A site made of exposed strands and loops poses a mixed chemical problem: a binder must cover greasy side chains while finding partners for the backbone groups and charges around them. Here that site belongs to a cytosolic protein from Bacilli, and the binder is a nanobody. All structures and binding outcomes below are computed predictions, not measurements.

Target sequence: MKGGGHGQSNIDFLKENGFEVNIEKTYPNGVRTGNVPHHKTPSKRTGTGQSWLPENWTSKDIETAGQQIASQPNFASAKNGEVIFGDYNGVRVGVIKTDGKIGTIFPDGTKQP

Starting nanobody: ELQLVESGGGLVQAGGSLTVSCAASGRISSIAYMGWSRQAPGKERELVAGILSNAITKYADSVKGRFTISRDNAKNTLYLQMNSLKPEDTAMYYCAALKSSDVVRWSADGFDYWGQGTQVTVSG

Predicted starting complex, target first:
């Protein structure tokens, strides 16, 4: 595992490799925001610069969320690199369109229902 | 409404460095997408750099490797560090934010709030 992603497996990977993971806010729907003080990306080291999908979402749930967002008309019309937000199972999810396909799938850390 | 105020522009020699800043009237931690665009006289506004709240960034090819966008949520400020400046970087630099859309576009028109701009002039 590369240690990436925005699901519980990323938190598990970070903790298994000795990284501190701070959860600053948990939305009612289970989306979490926080930081990783030793993260390679400076903006993710403090505050709410990192976000994760609900703990109980499996990798299949995350994949399905991405597919549902990608079925939206605004995804079909989007250019590569654009980010499309939508809702899946009560979570506001963003998808980056990459090479015409679903790229990164992540929760909106700034807005949840 | 959200207000954005740029500062830090000025005259700098080619090869030099400059940091421009953008102060916001609202909390930038609640803004999913911010960026810097620029416009030289007689040219269309172009995206220089954008940053998502999850720290994903994108840069125009012409500035990649020379410019760094960052945000400091505690100081409520967006920055653009510009190194190795060239005369073609001369432009009015605008801070921008997107609050009201389900689509993030990496283009100059991908924002719904703008500052008044700060002039950067690169001589030599």
């Amino acid at each position: 595992m590369k240690g990436g992603g925005h699901g519980q497996s990323n938190i598990d990977f970070l903790k298994e490799n000795g990284f501190e993971v701070n959860i600053e806010k948990t939305y009612p729907n289970g989306v979490r925001t926080g930081n990783v003080p030793h993260h390679k990306t400076p903006s993710k080291r403090t505050g709410t610069g990192q976000s994760w999908l609900p703990e109980n979402w499996t990798s299949k749930d995350i994949e399905t969320a991405g597919q549902q967002i990608a079925s939206q008309p605004n995804f079909a019309s989007a250019k590569n690199g654009e980010v499309i937000f939508g809702d899946y199972n009560g979570v506001r999810v963003g998808v980056i369109k990459t090479d015409g396909k679903i790229g990164t799938i992540f929760p909106d850390g700034t807005k949840q229902p | 409404e959200l207000q954005l105020v740029e500062s830090g522009g000025g005259l700098v020699q080619a090869g030099g460095s400059l940091t421009v800043s953008c102060a916001a009237s609202g909390r930038i931690s609640s803004i999913a997408y911010m960026g810097w665009s620029r416009q030289a006289p007689g040219k269309e506004r172009e995206l220089v750099a954008g940053i998502l709240s999850n720290a994903i960034t994108k840069y125009a090819d012409s500035v990649k490797g020379r410019f760094t966008i960052s945000r400091d949520n505690a100081k409520n400020t967006l920055y653009l560090q510009m190194n190795s400046l060239k005369p073609e970087d001369t432009a009015m630099y605008y801070c921008a934010a997107l609050k009201s859309s389900d689509v993030v576009r990496w283009s100059a028109d991908g924002f719904d709030y703008w500052g008044q701009g700060t002039q950067v002039t690169v001589s030599g």

Each round makes replacements in the current lead, the best design so far.

## Round 1

Is the S30T/W106F variant going to bind worse than the starting nanobody? No, it is predicted to bind better, and becomes the current lead.

In CDR3, Trp106 rested against target Gly81 and hydrogen-bonded to its backbone, whereas the smaller phenylalanine only grazes target Glu82. CDR1 position 30 brushes target Thr110 either way. Framework Arg71 gains a backbone hydrogen bond to target Ser43, so the binder may settle differently.

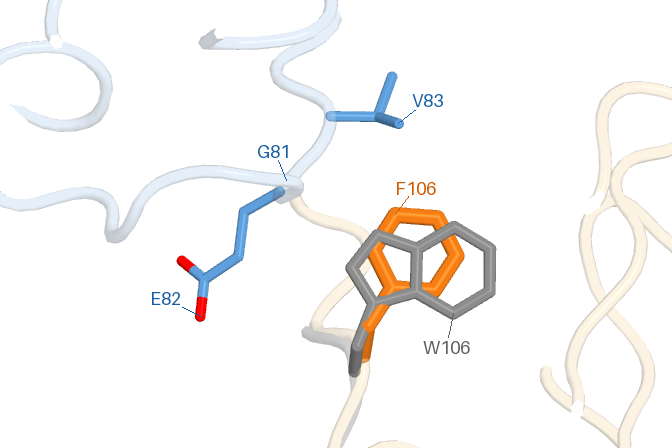
W106F, with the old side chain gray, the new one orange, and target Gly81, Glu82 and Val83 blue. Only one of the repeated predictions is pictured each time, with dashes for its possible hydrogen bonds; only those that persist from model to model count as bonds in the text.

## Round 2

Is L52V/F106N affinity-enhancing, affinity-reducing or neutral? Strongly affinity-reducing, by prediction.

CDR2 Leu52 lay against target Val83, and binder Phe106 skimmed target Glu82. The variant cannot be placed reliably, but both replacements remove nonpolar surface, a plausible cost.

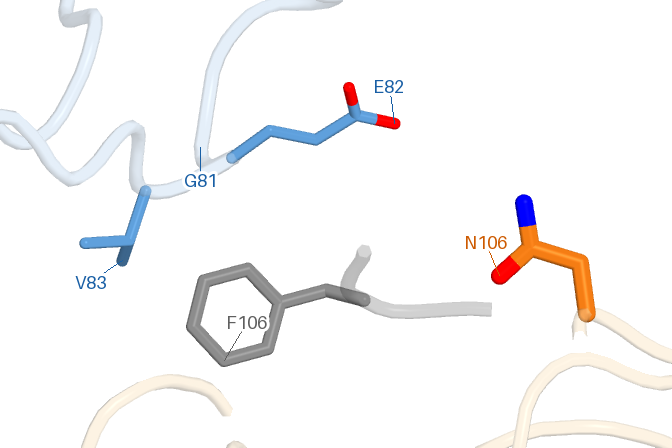
F106N overlaid on the earlier design's pose, with target Gly81, Glu82 and Val83.

## Round 3

Following S53R/S101R, how does the binder compare with the current lead? It is predicted to bind far worse.

CDR2 Ser53 lightly touched the target loops around Thr48 and Thr110, while CDR3 Ser101 made a backbone hydrogen bond to target Arg92. No dependable pose emerges. Arginine may be too bulky at either site, or repel that target arginine.

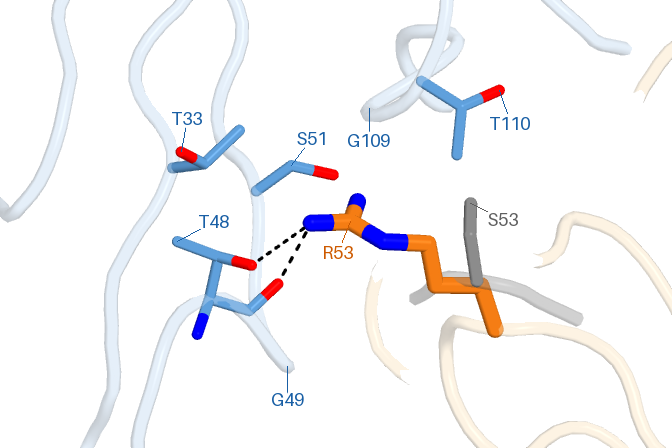
S53R amid target Thr48, Gly49, Gly109 and Thr110.

## Round 4

Should we expect A32T/V104H to keep, gain or lose binding? It is expected to lose a great deal.

CDR1 Ala32 just reached target Thr110. CDR3 Val104 paired backbones with target Val83 and packed against it. The new contacts are uncertain, though a larger, polar histidine may suit that strand poorly.

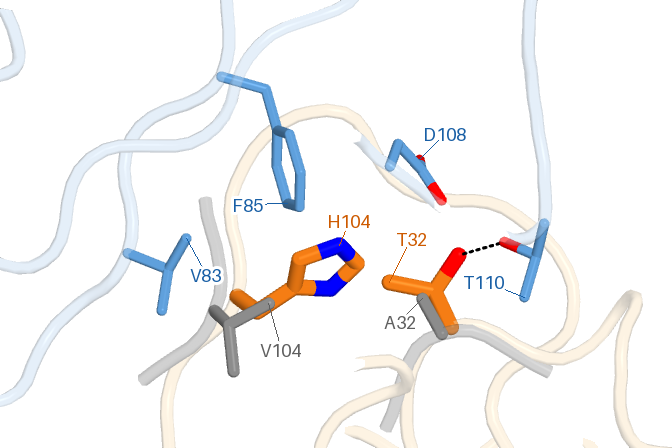
V104H and A32T with target Val83, Phe85, Asp108 and Thr110.

## Round 5

Relative to the current lead, would V103I/V104Y raise or lower binding? Lower it sharply, the prediction says.

Binder Val103 nestled against target Asn74 and Ile84, and binder Val104 against target Val83. Both side chains grow, and no convincing complex results, which suggests limited room along this strand.

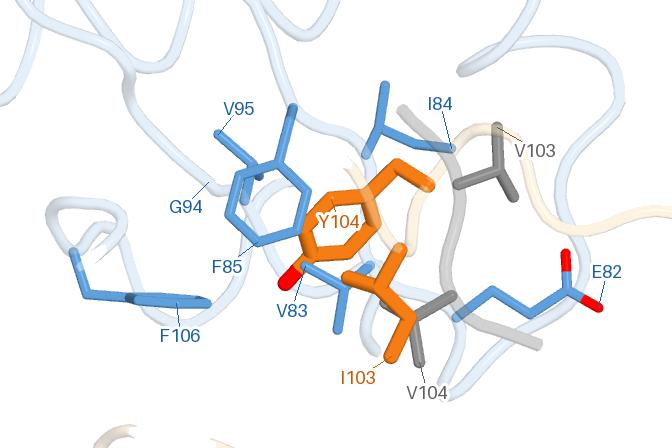
V104Y and V103I superimposed on the earlier pose, with target Val83, Ile84 and Phe85.

## Round 6

Is R105T/F106R likely to strengthen binding? No, it is predicted to weaken it greatly.

Binder Arg105 leaned on target Glu82, which binder Phe106 also grazed. The variant's placement is unresolved. Moving the positive charge along by one position apparently cannot make up for losing a long side chain and an aromatic ring.

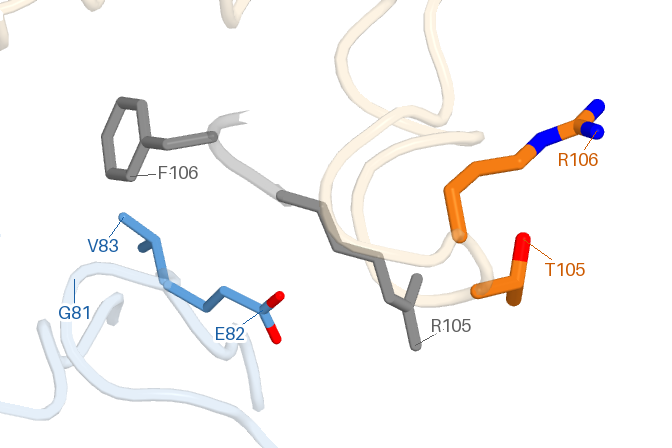
F106R and R105T mapped onto the earlier pose, beside target Gly81, Glu82 and Val83.

## Round 7

Is K58L/S107G going to bind the target worse? Yes, it is predicted to.

CDR2 Lys58 rested on target Gly81, but leucine finds no stable contact. Binder Arg105 gains a salt bridge to target Glu82, while framework Arg71 loses its bond to target Ser43. CDR3 position 107 has no lasting contact in either form, so glycine might act by loosening the loop.

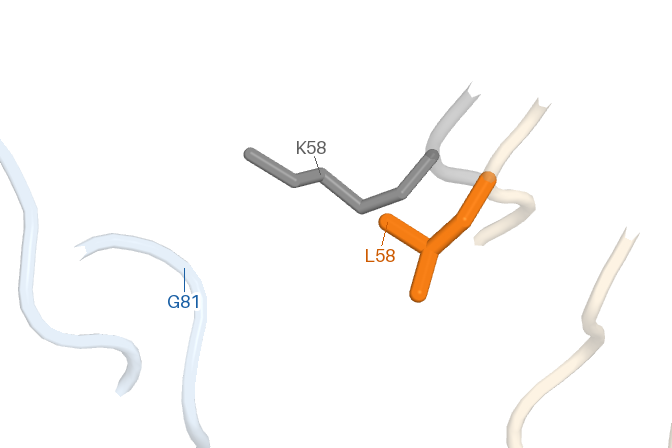
K58L near target Gly81.

## Round 8

How would you classify the effect of N54D/K58L on affinity? It is predicted to be enhancing, and both replacements carry forward.

CDR2 Asp54 keeps asparagine's packing on target Phe106 and adds hydrogen bonds to target His6 and Ser51, both suitable donors for a carboxylate. Binder Leu52 and Ile56 now meet that ring too, while Leu58 only skims target Gly81. Since K58L also appeared in the previous, losing pair, Asp54 is the likelier source of the gain.

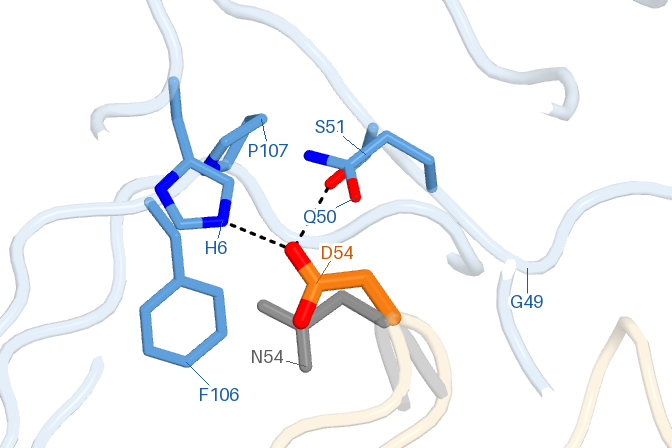
N54D with target His6, Ser51 and Phe106.

## Round 9

After I51Y/R105K, how does binding compare with the current lead? It is computed to be much worse.

CDR2 Ile51 brushed target Ser43, and CDR3 Arg105 lay along target Glu82. No trustworthy pose shows the new contacts. Lysine preserves the charge, so suspicion falls more on tyrosine's bulk.

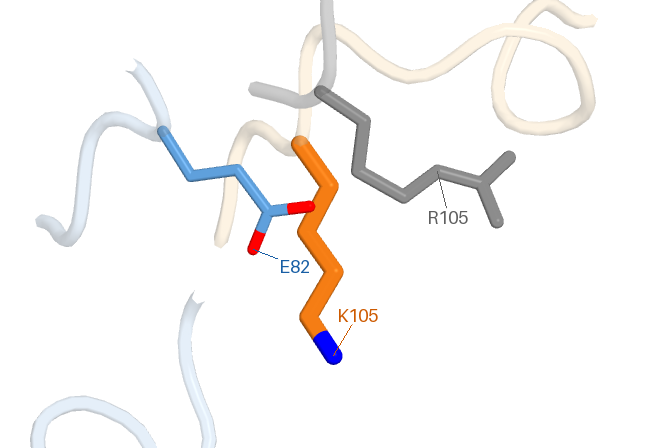
R105K beside target Glu82.

## Round 10

Will A55G/D102T keep, gain or lose binding? A large loss is expected.

CDR2 Ala55 packed against Ser43 and Lys44 of a target helix. CDR3 Asp102 paired backbones with target Phe85 and formed a salt bridge with target Arg92. The variant has no reliable placement, and the missing methyl group, the missing charge or both could be responsible.

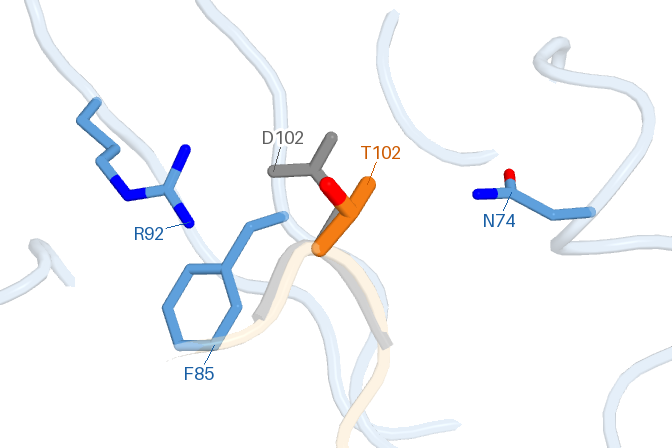
D102T with target Asn74, Phe85 and Arg92.

## Round 11

Would I56Q/D102E raise or lower binding relative to the current lead? It is predicted to lower it substantially.

CDR2 Ile56 covered target Ile96 and Phe106. Glutamine keeps the ring contact but trades Ile96 for packing and a hydrogen bond with target Thr104. Binder Glu102 retains aspartate's backbone pairing and salt bridge. The contacts do not fully explain so large a drop, though poorer nonpolar cover or glutamate's extra length may contribute.

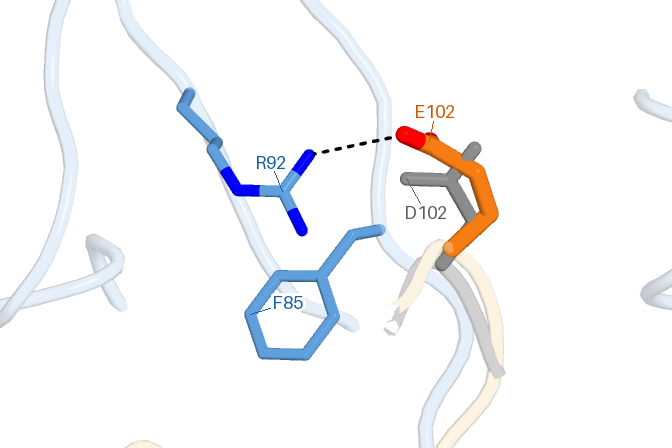
D102E with target Phe85 and Arg92.

## Round 12

Is S53E/R105K likely to strengthen binding? No, it is predicted to be about neutral, so the current lead stays.

Binder Glu53 turns serine's glancing contacts into packing on target Thr48 and Thr110. It also hydrogen-bonds to Thr48, but framework Asn73 loses its own bond there, perhaps cancelling the benefit. Binder Lys105 rests on target Glu82 as arginine did.

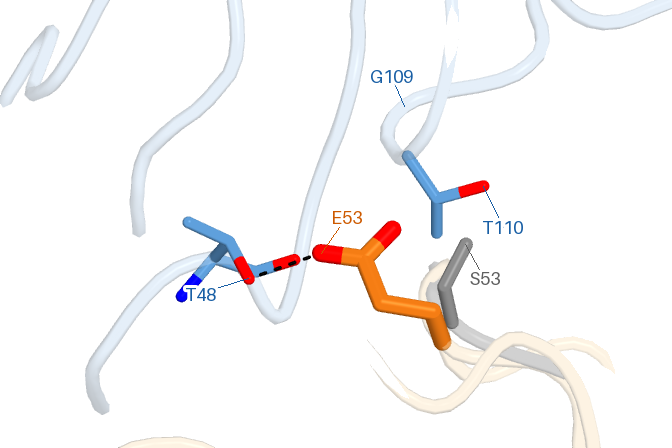
S53E with target Thr48, Gly109 and Thr110.

## Round 13

Is I56T/S100P going to bind worse? Yes, far worse in the prediction.

Binder Ile56 sat on target Ile96 and Phe106, while CDR3 Ser100 grazed target Arg92 and Lys111. The new arrangement is uncertain. Threonine may cover the greasy patch poorly, and proline may distort CDR3.

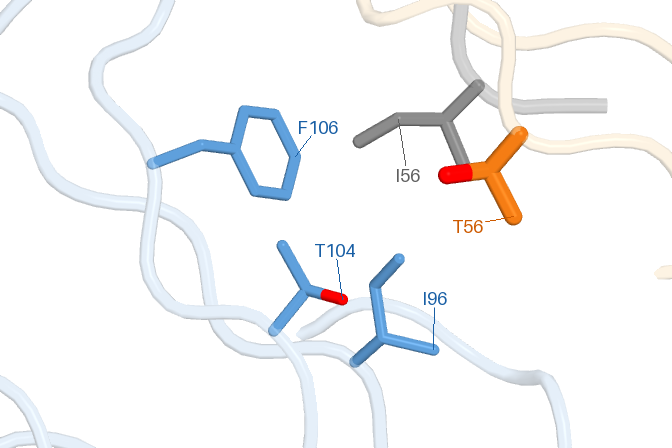
I56T with target Ile96, Thr104 and Phe106.

## Round 14

Does L58I/D102I enhance affinity, reduce it or leave it alone? It greatly reduces predicted affinity.

Binder Leu58 had only slight contact with target Gly81, whereas Asp102 engaged target Phe85 and Arg92. No credible pose is found, but isoleucine cannot form the salt bridge, which seems the likelier cost.

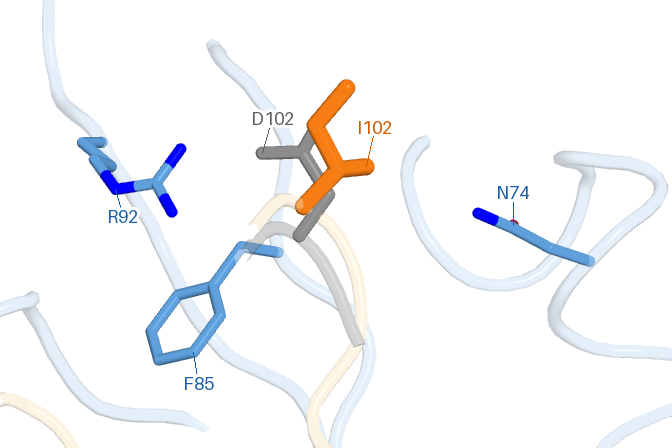
D102I with target Asn74, Phe85 and Arg92.

## Round 15

Following S53N/D54E, how does the binder compare? It is predicted to bind better and becomes the current lead.

Binder Asn53 packs against target Thr110, which serine only brushed. Binder Glu54 stays on target Phe106 and exchanges hydrogen bonds with target His6 and Ser51 for one with the backbone of target Gly109. This closer fit to the loop may outweigh the nearby negative charge of target Asp108 and the loss of packing between binder Ala55 and target Ser43.

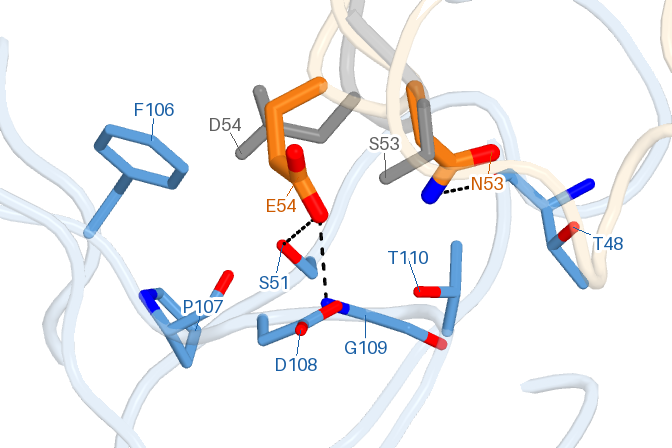
D54E and S53N with target Phe106, Asp108, Gly109 and Thr110.

## Round 16

Is N53L/V104Y expected to keep, gain or lose binding? It is expected to lose heavily.

Binder Leu53 adds target Phe106 to its Thr110 contact, and binder Tyr104 keeps the pairing with target Val83 while reaching Phe85. The binder's own Phe106 gains a backbone hydrogen bond to target Glu82. However, binder Leu52 leaves target Phe106, and binder Glu54 loses its bond to target Gly109. The added bulk may shift CDR2 out of position.

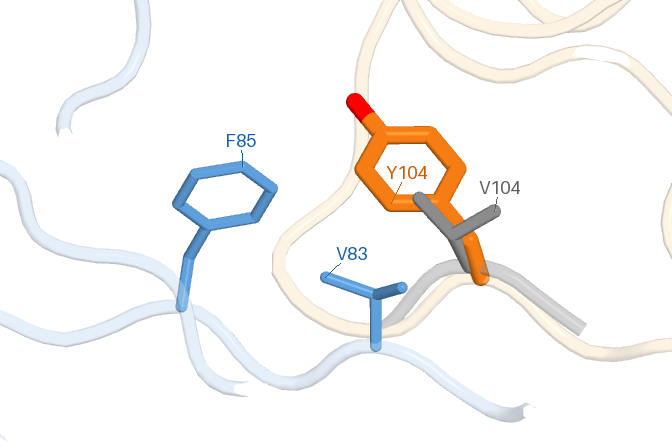
V104Y with target Val83 and Phe85.

## What the predictions favor

The best design comes from round 15 and carries S30T/S53N/N54E/K58L/W106F relative to the start. It is predicted to bind far better than the starting nanobody, with moderate confidence in the modelled interface.

Final sequence: ELQLVESGGGLVQAGGSLTVSCAASGRISTIAYMGWSRQAPGKERELVAGILNEAITLYADSVKGRFTISRDNAKNTLYLQMNSLKPEDTAMYYCAALKSSDVVRFSADGFDYWGQGTQVTVSG

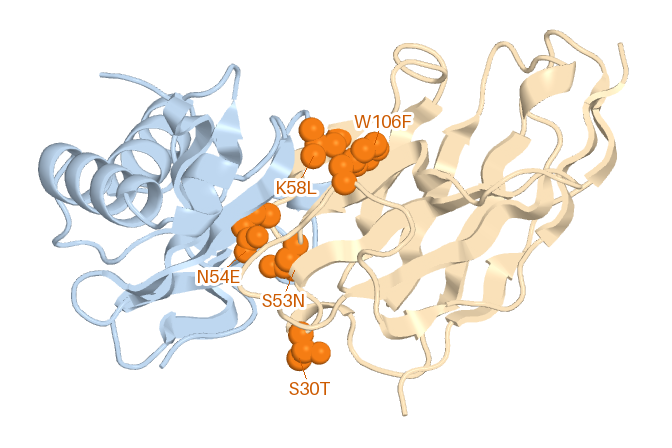
The final complex, with the target pale blue, the binder pale orange and side chains that differ from the start as orange spheres.

Because replacements came in pairs, preferences at single positions are inferences. In CDR3, the predictions favor backbone pairing with target Val83 and Phe85, compact valines at 103 and 104, aspartate at 102 facing target Arg92, and a long, positive side chain at 105 beside target Glu82.

In CDR2, they favor nonpolar Leu52 and Ile56 over target Val83, Ile96 and Phe106, alanine at 55, a modest polar residue at 53, and an acidic hydrogen-bond acceptor at 54. Framework residues 71 to 73 add hydrogen bonds to target Ser43, Thr46 and Thr48.

The predictions argue against large rings at binder position 104, polar residues at 56, and giving up aspartate at 102. Extra contacts alone do not ensure better predicted binding.